# Reshaping a nanobody against an archaeal death-on-curing protein

The starting design was a nanobody (VHH) modelled against a mostly helical face of a death-on-curing family protein from Archaea.

Target sequence: MVELTAKMIIEIHDTIIQRYGGLPGILCQGTIDYLVSMINDEPDHFKKAALALHLIALHPFNDGQKKTGFQLADNILRMNGLRLSTSKEKICGVLCKIAEYNCMLDEIERRLRENTLET

Starting nanobody: DVQLVESGGGLVQPGGSLRLSCAASGFTFSDYDMGWFRQAPGKEREFIGTILIGGSPFWYAVSEKGRFTISRDNSKNTLYLQMNSLRPEDTAVYYCAREALVFDDDPEDYWGQGTLVTVSS

Modelled complex:
């Protein structure tokens, strides 16, 4: 029911840069707007989270794509009483292959379902 | 030391309103997303929602949308929860939290001690 906005993604990115460092700034606003549209049109929360991780491959920011994508996915899951596993090994097992960036969204969704916990 | 101190709880009649506050200290408040939880007697804790550093909220439950508003004042290191149209089902201990990020070394949220809200005629 909560509609995602570009401002929310940018604020998540701001938190990531403030916490972990890196070069701030947006390379492509249109990419952020596209992702917002795709996520808002998707009714399934695991598929929404998979689309959030697609952010990693689109590089809309100078730095912090990976952490921003994971954090957005976790926020989406938390809206539905779920959360990503806090184990870095499990997170890497699901999503460290995002450097490959050619993973199909269905594969990303399957890996997310395997690495979430109820809250 | 990280401290989160909730206040503003109390007894209120159905249909009433309360504004809860959470005073934060021991960390740079403006660097952290913050959240509200509640725990009713005999139930598990329930996320109410998150507010991002720039003031954009996330909501966890549809039934809370339109009745509850999360806000923050970074100049006062204070998080707020405005609760309107209160119902007996809203009776719970309300907690604020500093939310952990997925990649934090300590992945656990930090929680306050809570403030009791009782909604009863």

Residues are numbered sequentially along each chain, not by an antibody scheme. The nanobody's CDR1 loop met target Thr15 and Arg19, while CDR2 lay over target Met8, Glu11 and Ile12. CDR3 set Leu101, Val102 and Phe103 against a surface around target Tyr20, Phe70, Gln71 and Ile91, and its acidic residues paired with target Arg19, Arg78 and Lys88.

All structures and effects were computed rather than measured, by comparing predicted interfaces. Each round changed the best design so far, called the parent sequence.

## Round 1: Positions 103 and 104

With arginine in place of Phe103 and glutamate in place of Asp104, the nanobody was predicted to bind worse, and the parent was kept. Phe103 had rested against target Tyr20, Lys67, Phe70 and Ile91, and Asp104 had formed a salt bridge with target Arg19. The variant could not be placed reliably, so a poor match between arginine and this largely nonpolar, lysine-edged patch is only an inference.

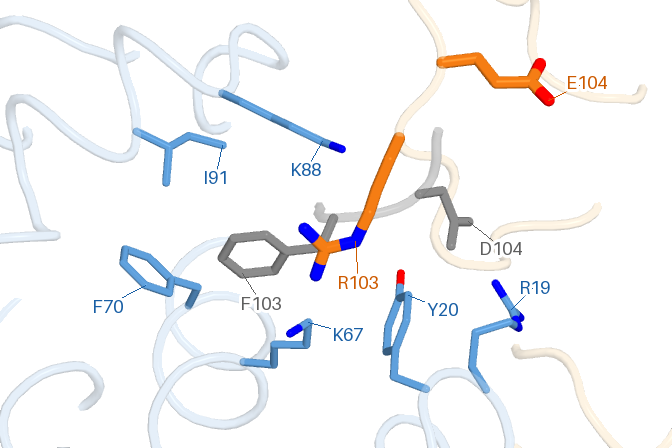
Arg103 and Glu104 (new, orange) replace Phe103 and Asp104 (old, gray), overlaid on the parent's pose near target Arg19, Tyr20 and Phe70 (blue). Dashes in these pictures mark polar contacts in a single prediction; the text goes by what most predictions agree on, which may be fewer bonds.

## Round 2: Positions 33 and 101

Glutamate in place of Asp33, with valine in place of Leu101, ranked worse and was dropped. Asp33 had hydrogen-bonded to target Thr15, and Leu101 had reached target Thr15, Arg19, Tyr20 and Gln71. Lengthening one side chain and shortening the other may have spoiled either fit, but the new pose was too uncertain to tell.

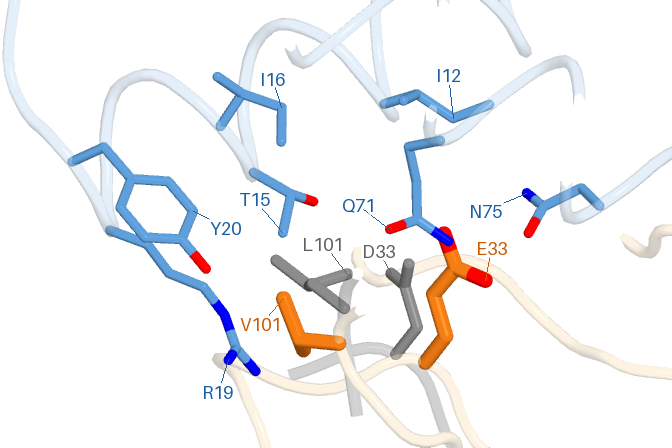
Glu33 and Val101 replace Asp33 and Leu101 near target Thr15, Arg19 and Gln71.

## Round 3: Positions 52 and 103

Threonine in place of Leu52 and tyrosine in place of Phe103 left the ranking about the same, so the parent stood. Thr52 gave up leucine's contacts with target Met8 and Ile12 but hydrogen-bonded to Glu11. Tyr103 stayed against target Tyr20, Lys67 and Phe70, exchanged Ile91 for Cys92, and added a backbone hydrogen bond with Lys88. These gains may have offset the losses, which included the salt bridge from binder Asp109 to target Arg78.

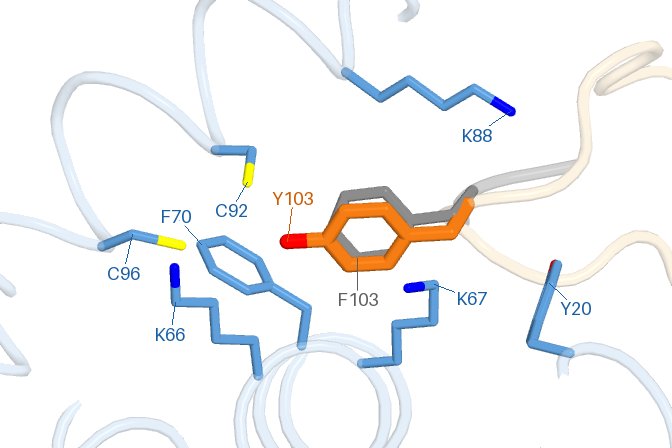
Tyrosine replaces Phe103 among target Tyr20, Lys67, Phe70 and Lys88.

## Round 4: Positions 33 and 54

Tryptophan in place of Asp33 and arginine in place of Gly54 gave a design predicted to bind far better, which became the parent sequence. Where aspartate had offered a hydrogen bond to target Thr15, the broad indole ring lay across target Ile12, Thr15, Gln71 and Asn75. Arg54 traded glycine's backbone hydrogen bond to target Glu11 for a salt bridge with Asp14. Both added burial and charge pairing could have helped, and this round did not separate them.

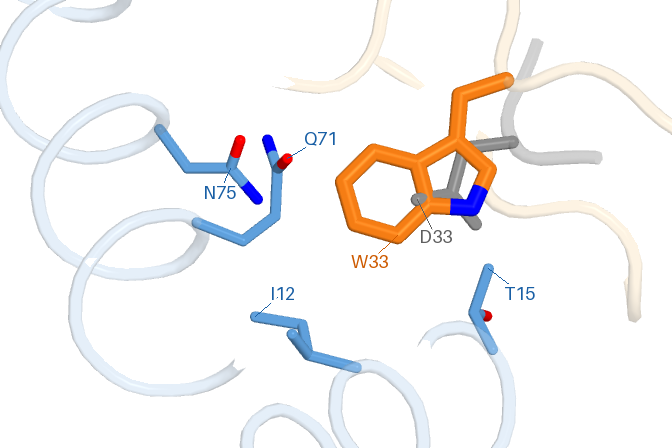
Tryptophan replaces Asp33 beside target Ile12, Thr15, Gln71 and Asn75.

## Round 5: Positions 33 and 103

A variant with tyrosine in place of Trp33 and methionine in place of Phe103 ranked worse and was set aside. The smaller ring at 33 retained target Thr15 and Gln71 but no longer reached Ile12 or Asn75. Met103 held target Lys67 and Phe70 and picked up Cys92, while losing Tyr20, Lys88, Ile91 and Leu95. Thinner packing at either site could have been responsible.

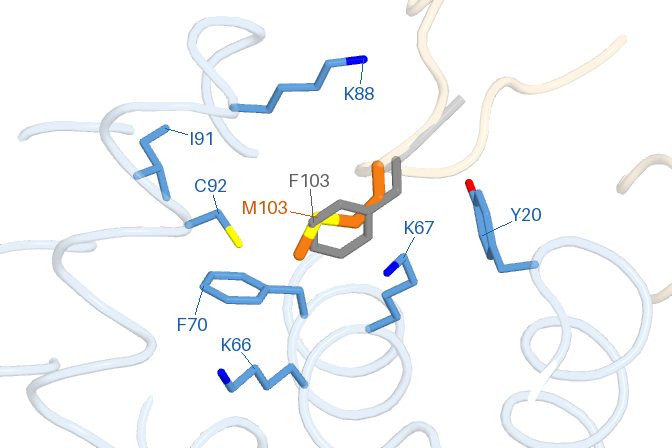
Methionine replaces Phe103 near target Tyr20, Lys67, Phe70 and Cys92.

## Round 6: Positions 53 and 54

Asparagine in place of Ile53 and phenylalanine in place of Arg54 made little difference to the ranking, and neither was adopted. Position 53 only grazed target Thr15 with either side chain. Phe54 lost the salt bridge to target Asp14 and found no lasting partner, which suggested that this bridge was dispensable.

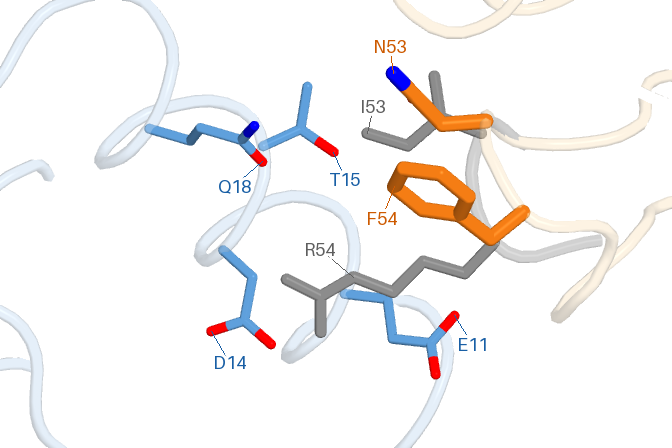
Asn53 and Phe54 replace Ile53 and Arg54 near target Asp14, Thr15 and Gln18.

## Round 7: Positions 56 and 103

Given threonine in place of Ser56 and aspartate in place of Phe103, the design was predicted to bind worse, so the parent remained. Thr56 gained a hydrogen bond to target Glu11, and Asp103 a salt bridge with target Lys67. However, packing against target Phe70, Lys88, Ile91 and Leu95 disappeared. Stripping water from a carboxylate is costly, and the new polar bonds probably could not repay that cost along with the lost packing.

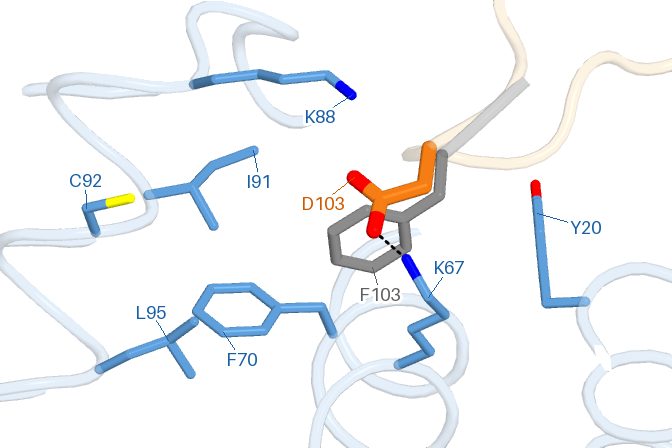
Aspartate replaces Phe103 near target Tyr20, Lys67, Phe70 and Ile91.

## Round 8: Positions 59 and 104

Threonine in place of Trp59, together with valine in place of Asp104, ranked far worse and was discarded. Trp59 had covered a hydrophobic patch of target Leu4, Met8, Ile12 and Met79, while Asp104 had bonded to target Arg19 and Tyr20. Threonine offers much less surface and valine has no polar side-chain group, but without a dependable pose the damage could not be traced to either.

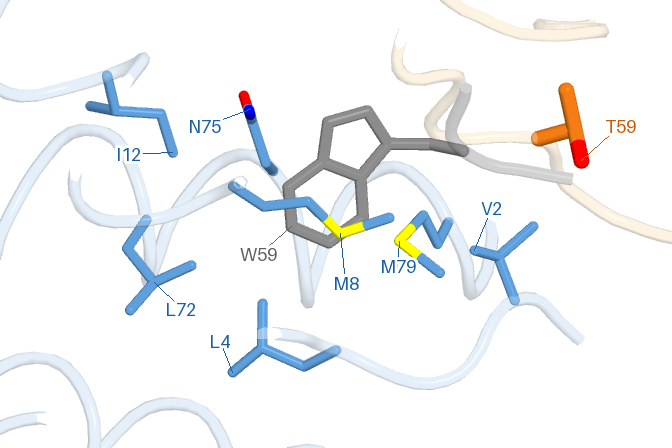
Threonine replaces Trp59 near target Leu4, Met8, Ile12 and Met79.

## Round 9: Positions 58 and 59

With leucine in place of both Phe58 and Trp59, the variant was predicted to bind about as well as the parent, which was retained. Position 58 remained peripheral, and Leu59 merely brushed target Asn75 and Met79. Although binder Asp104 gained packing against target Arg19, the contacts did not explain why losing the tryptophan cost so little.

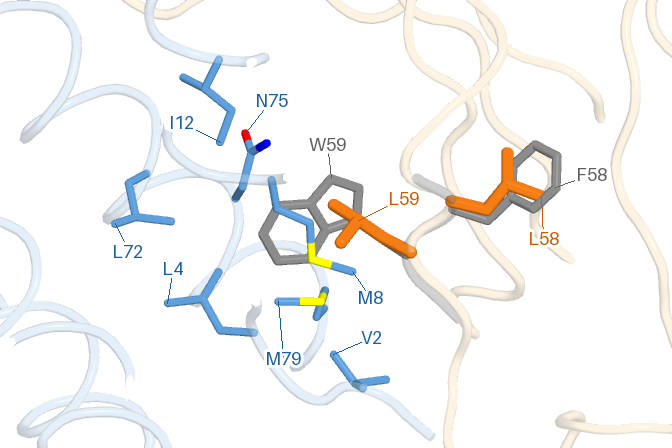
Leucines replace Phe58 and Trp59 near target Met8, Asn75 and Met79.

## Round 10: Position 57

Valine in place of Pro57 ranked better and was carried forward. Proline had lain against target Met8 and Glu11, whereas valine only skimmed Met8. Elsewhere, binder Asp31 gained a hydrogen bond to target Gln18, binder Glu99 paired with target Arg78, and binder Glu44 no longer sat near the like charge of target Glu118. Because proline restricts the backbone, its removal may have let the nanobody settle differently.

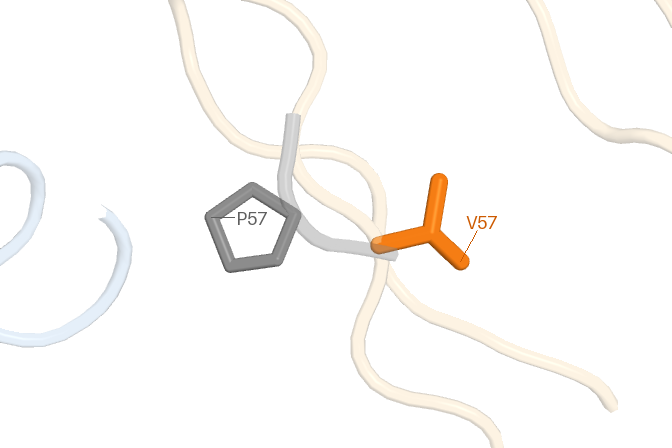
Valine replaces Pro57, with the earlier binder overlaid on the new pose.

## Round 11: Positions 54 and 101

Histidine in place of Arg54 and glutamine in place of Leu101 produced a variant predicted to bind far worse, and both were rejected. His54 still touched target Glu11 and Asp14 but lacked the salt bridge. Gln101 stayed against target Gln71 and hydrogen-bonded to Arg19 instead of packing against it. Since the bridge had seemed dispensable in round 6, the polar residue at 101 was the likelier cause, though it was not tested alone.

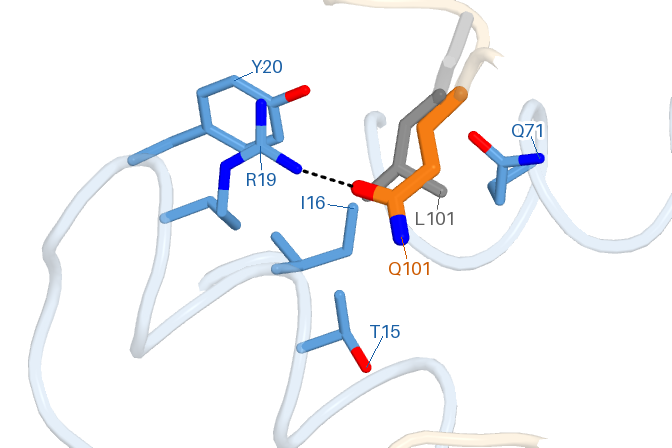
Glutamine replaces Leu101 near target Arg19, Tyr20 and Gln71.

## Round 12: Positions 50 and 55

The pairing of alanine in place of Thr50 and isoleucine in place of Gly55 ranked far worse, leaving the parent unchanged. Ala50 lost a faint contact with target Arg78. Ile55 leaned on target Glu11, but binder Trp33 lost its hold on target Thr15, and binder Asp31 its bond to target Gln18. Glycine allows backbone turns that branched residues resist, so a distorted CDR2 is one possible explanation.

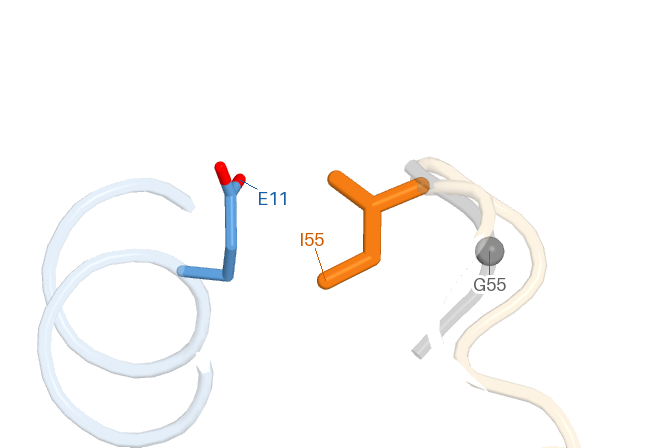
Isoleucine replaces Gly55 beside target Glu11.

## Round 13: Position 104

Serine in place of Asp104 ranked about level with the parent and was not kept. The salt bridge to target Arg19 and the side-chain hydrogen bond to Tyr20 vanished. Backbone hydrogen bonds may have compensated, since Ser104 made them with target Tyr20 and Lys88, and binder Phe103 added another with target Tyr20.

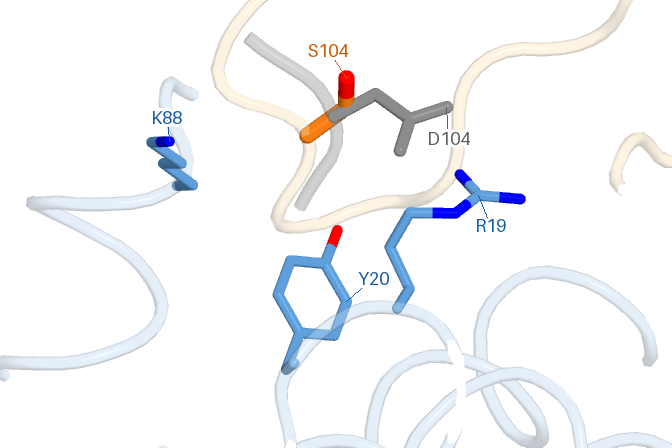
Serine replaces Asp104 near target Arg19, Tyr20 and Lys88.

## Round 14: Position 58

Leucine in place of Phe58 left predicted binding essentially unchanged, and the parent stood. In this parent, phenylalanine contacted target Leu4, Met8, Ile12 and Asn75. Leucine kept target Met8 and Asn75 and added Met79, so the patch apparently accepted either nonpolar shape.

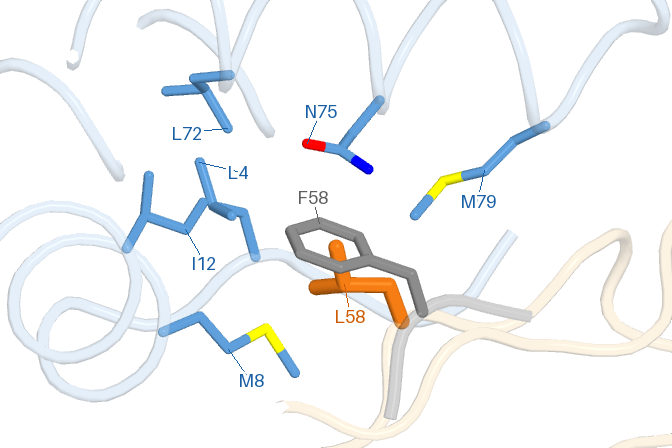
Leucine replaces Phe58 near target Met8, Asn75 and Met79.

## Round 15: Positions 57 and 103

With tyrosine in place of Val57 and valine in place of Phe103, the ranking hardly moved, and neither change was retained. Tyr57, like valine, made only glancing contact with target Met8. Val103 lost target Tyr20 and Cys92 but held Lys67 and Phe70, suggesting that nonpolar contact there mattered more than an aromatic ring.

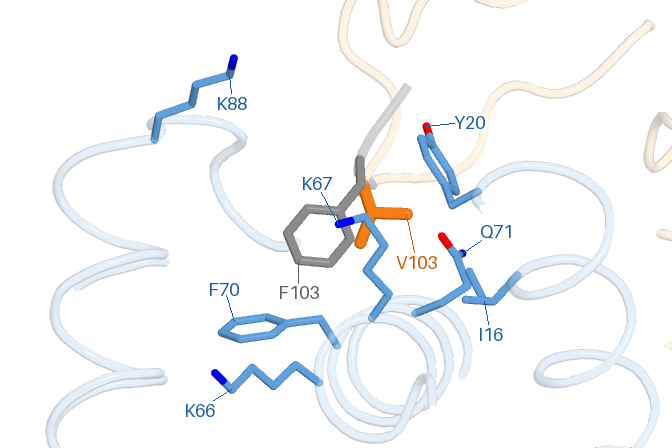
Valine replaces Phe103 near target Tyr20, Lys67 and Phe70.

## Round 16: Positions 31 and 103

Glycine in place of Asp31 and methionine in place of Phe103 yielded a design predicted to bind better, and it became the parent sequence. Gly31 lost the hydrogen bond to target Gln18 but kept the backbone bond to Arg19. Met103 lay against target Lys67, Phe70 and Ile91, giving up Tyr20 and Cys92. Binder Phe47 and Thr50 also engaged target Arg78, and binder Leu52 reached target Ile12, although binder Phe58 lost some packing. The more flexible residues may have eased this shift, but neither could be credited alone.

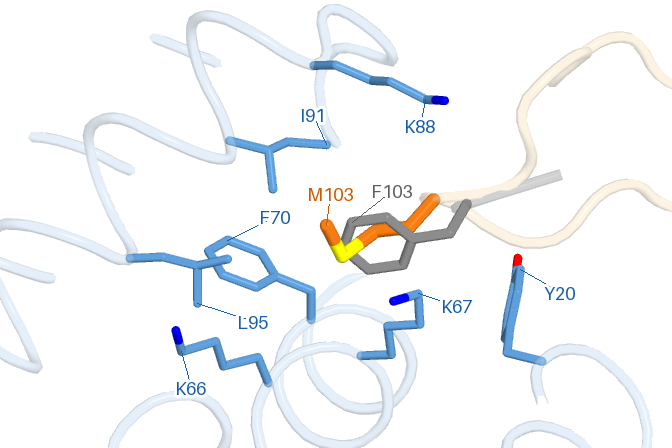
Methionine replaces Phe103 near target Lys67, Phe70 and Ile91.

## Round 17: Position 33

Tyrosine in place of Trp33 ranked worse, so tryptophan stayed. As in round 5, tyrosine touched target Thr15 and Gln71 but missed Ile12 and Asn75. The hydrogen bond to target Thr15 was also lost, as was that between binder Thr50 and target Arg78. This isolated change supported the inference that the larger indole suited the site by spanning it.

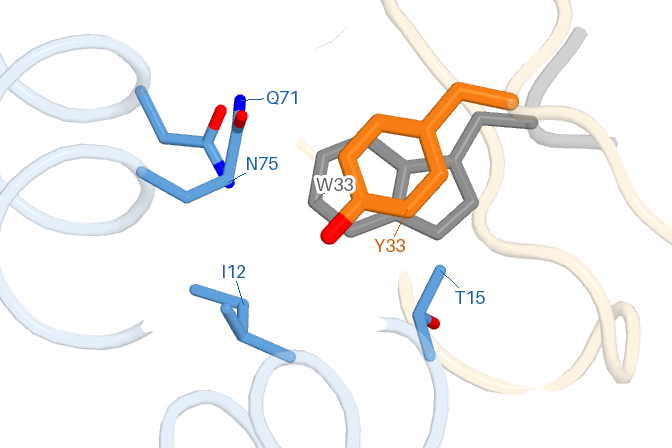
Tyrosine replaces Trp33 beside target Ile12, Thr15, Gln71 and Asn75.

## What the predictions favor

The best design came from round 16: DVQLVESGGGLVQPGGSLRLSCAASGFTFSGYWMGWFRQAPGKEREFIGTILIRGSVFWYAVSEKGRFTISRDNSKNTLYLQMNSLRPEDTAVYYCAREALVMDDDPEDYWGQGTLVTVSS

It carried Gly31, Trp33, Arg54, Val57 and Met103 and ranked far better than the start, with moderate confidence in its predicted interface.

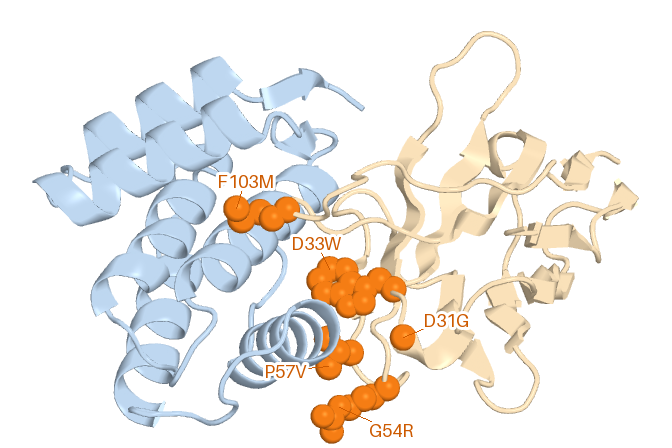
The whole final complex shows the target in pale blue, the binder in pale orange and the changed side chains as orange spheres.

For this target, the predictions favor tryptophan at binder position 33, spanning target Ile12, Thr15, Gln71 and Asn75. They also favor a nonpolar stretch in CDR3, with Leu101 against target Arg19 and Gln71, the unvaried Val102 against target Phe70, and an uncharged residue at 103 against target Lys67 and Phe70. Methionine, phenylalanine, tyrosine and valine all appeared workable at 103, although that position was never changed alone.

In CDR2, the predictions prefer valine to proline at 57 and accept aromatic residues or leucine at 58 and 59, near target Met8 and Met79. Acidic binder residues 99, 104 and 105 complement target Arg78, Arg19 and Lys88, though the salt bridges from positions 54 and 104 seemed replaceable.

The clearest change to avoid is tyrosine in place of Trp33. Paired changes also argue, less directly, against a charge at 103, a shorter or polar residue at 101, alanine at 50 with isoleucine at 55, and threonine at 59 with valine at 104.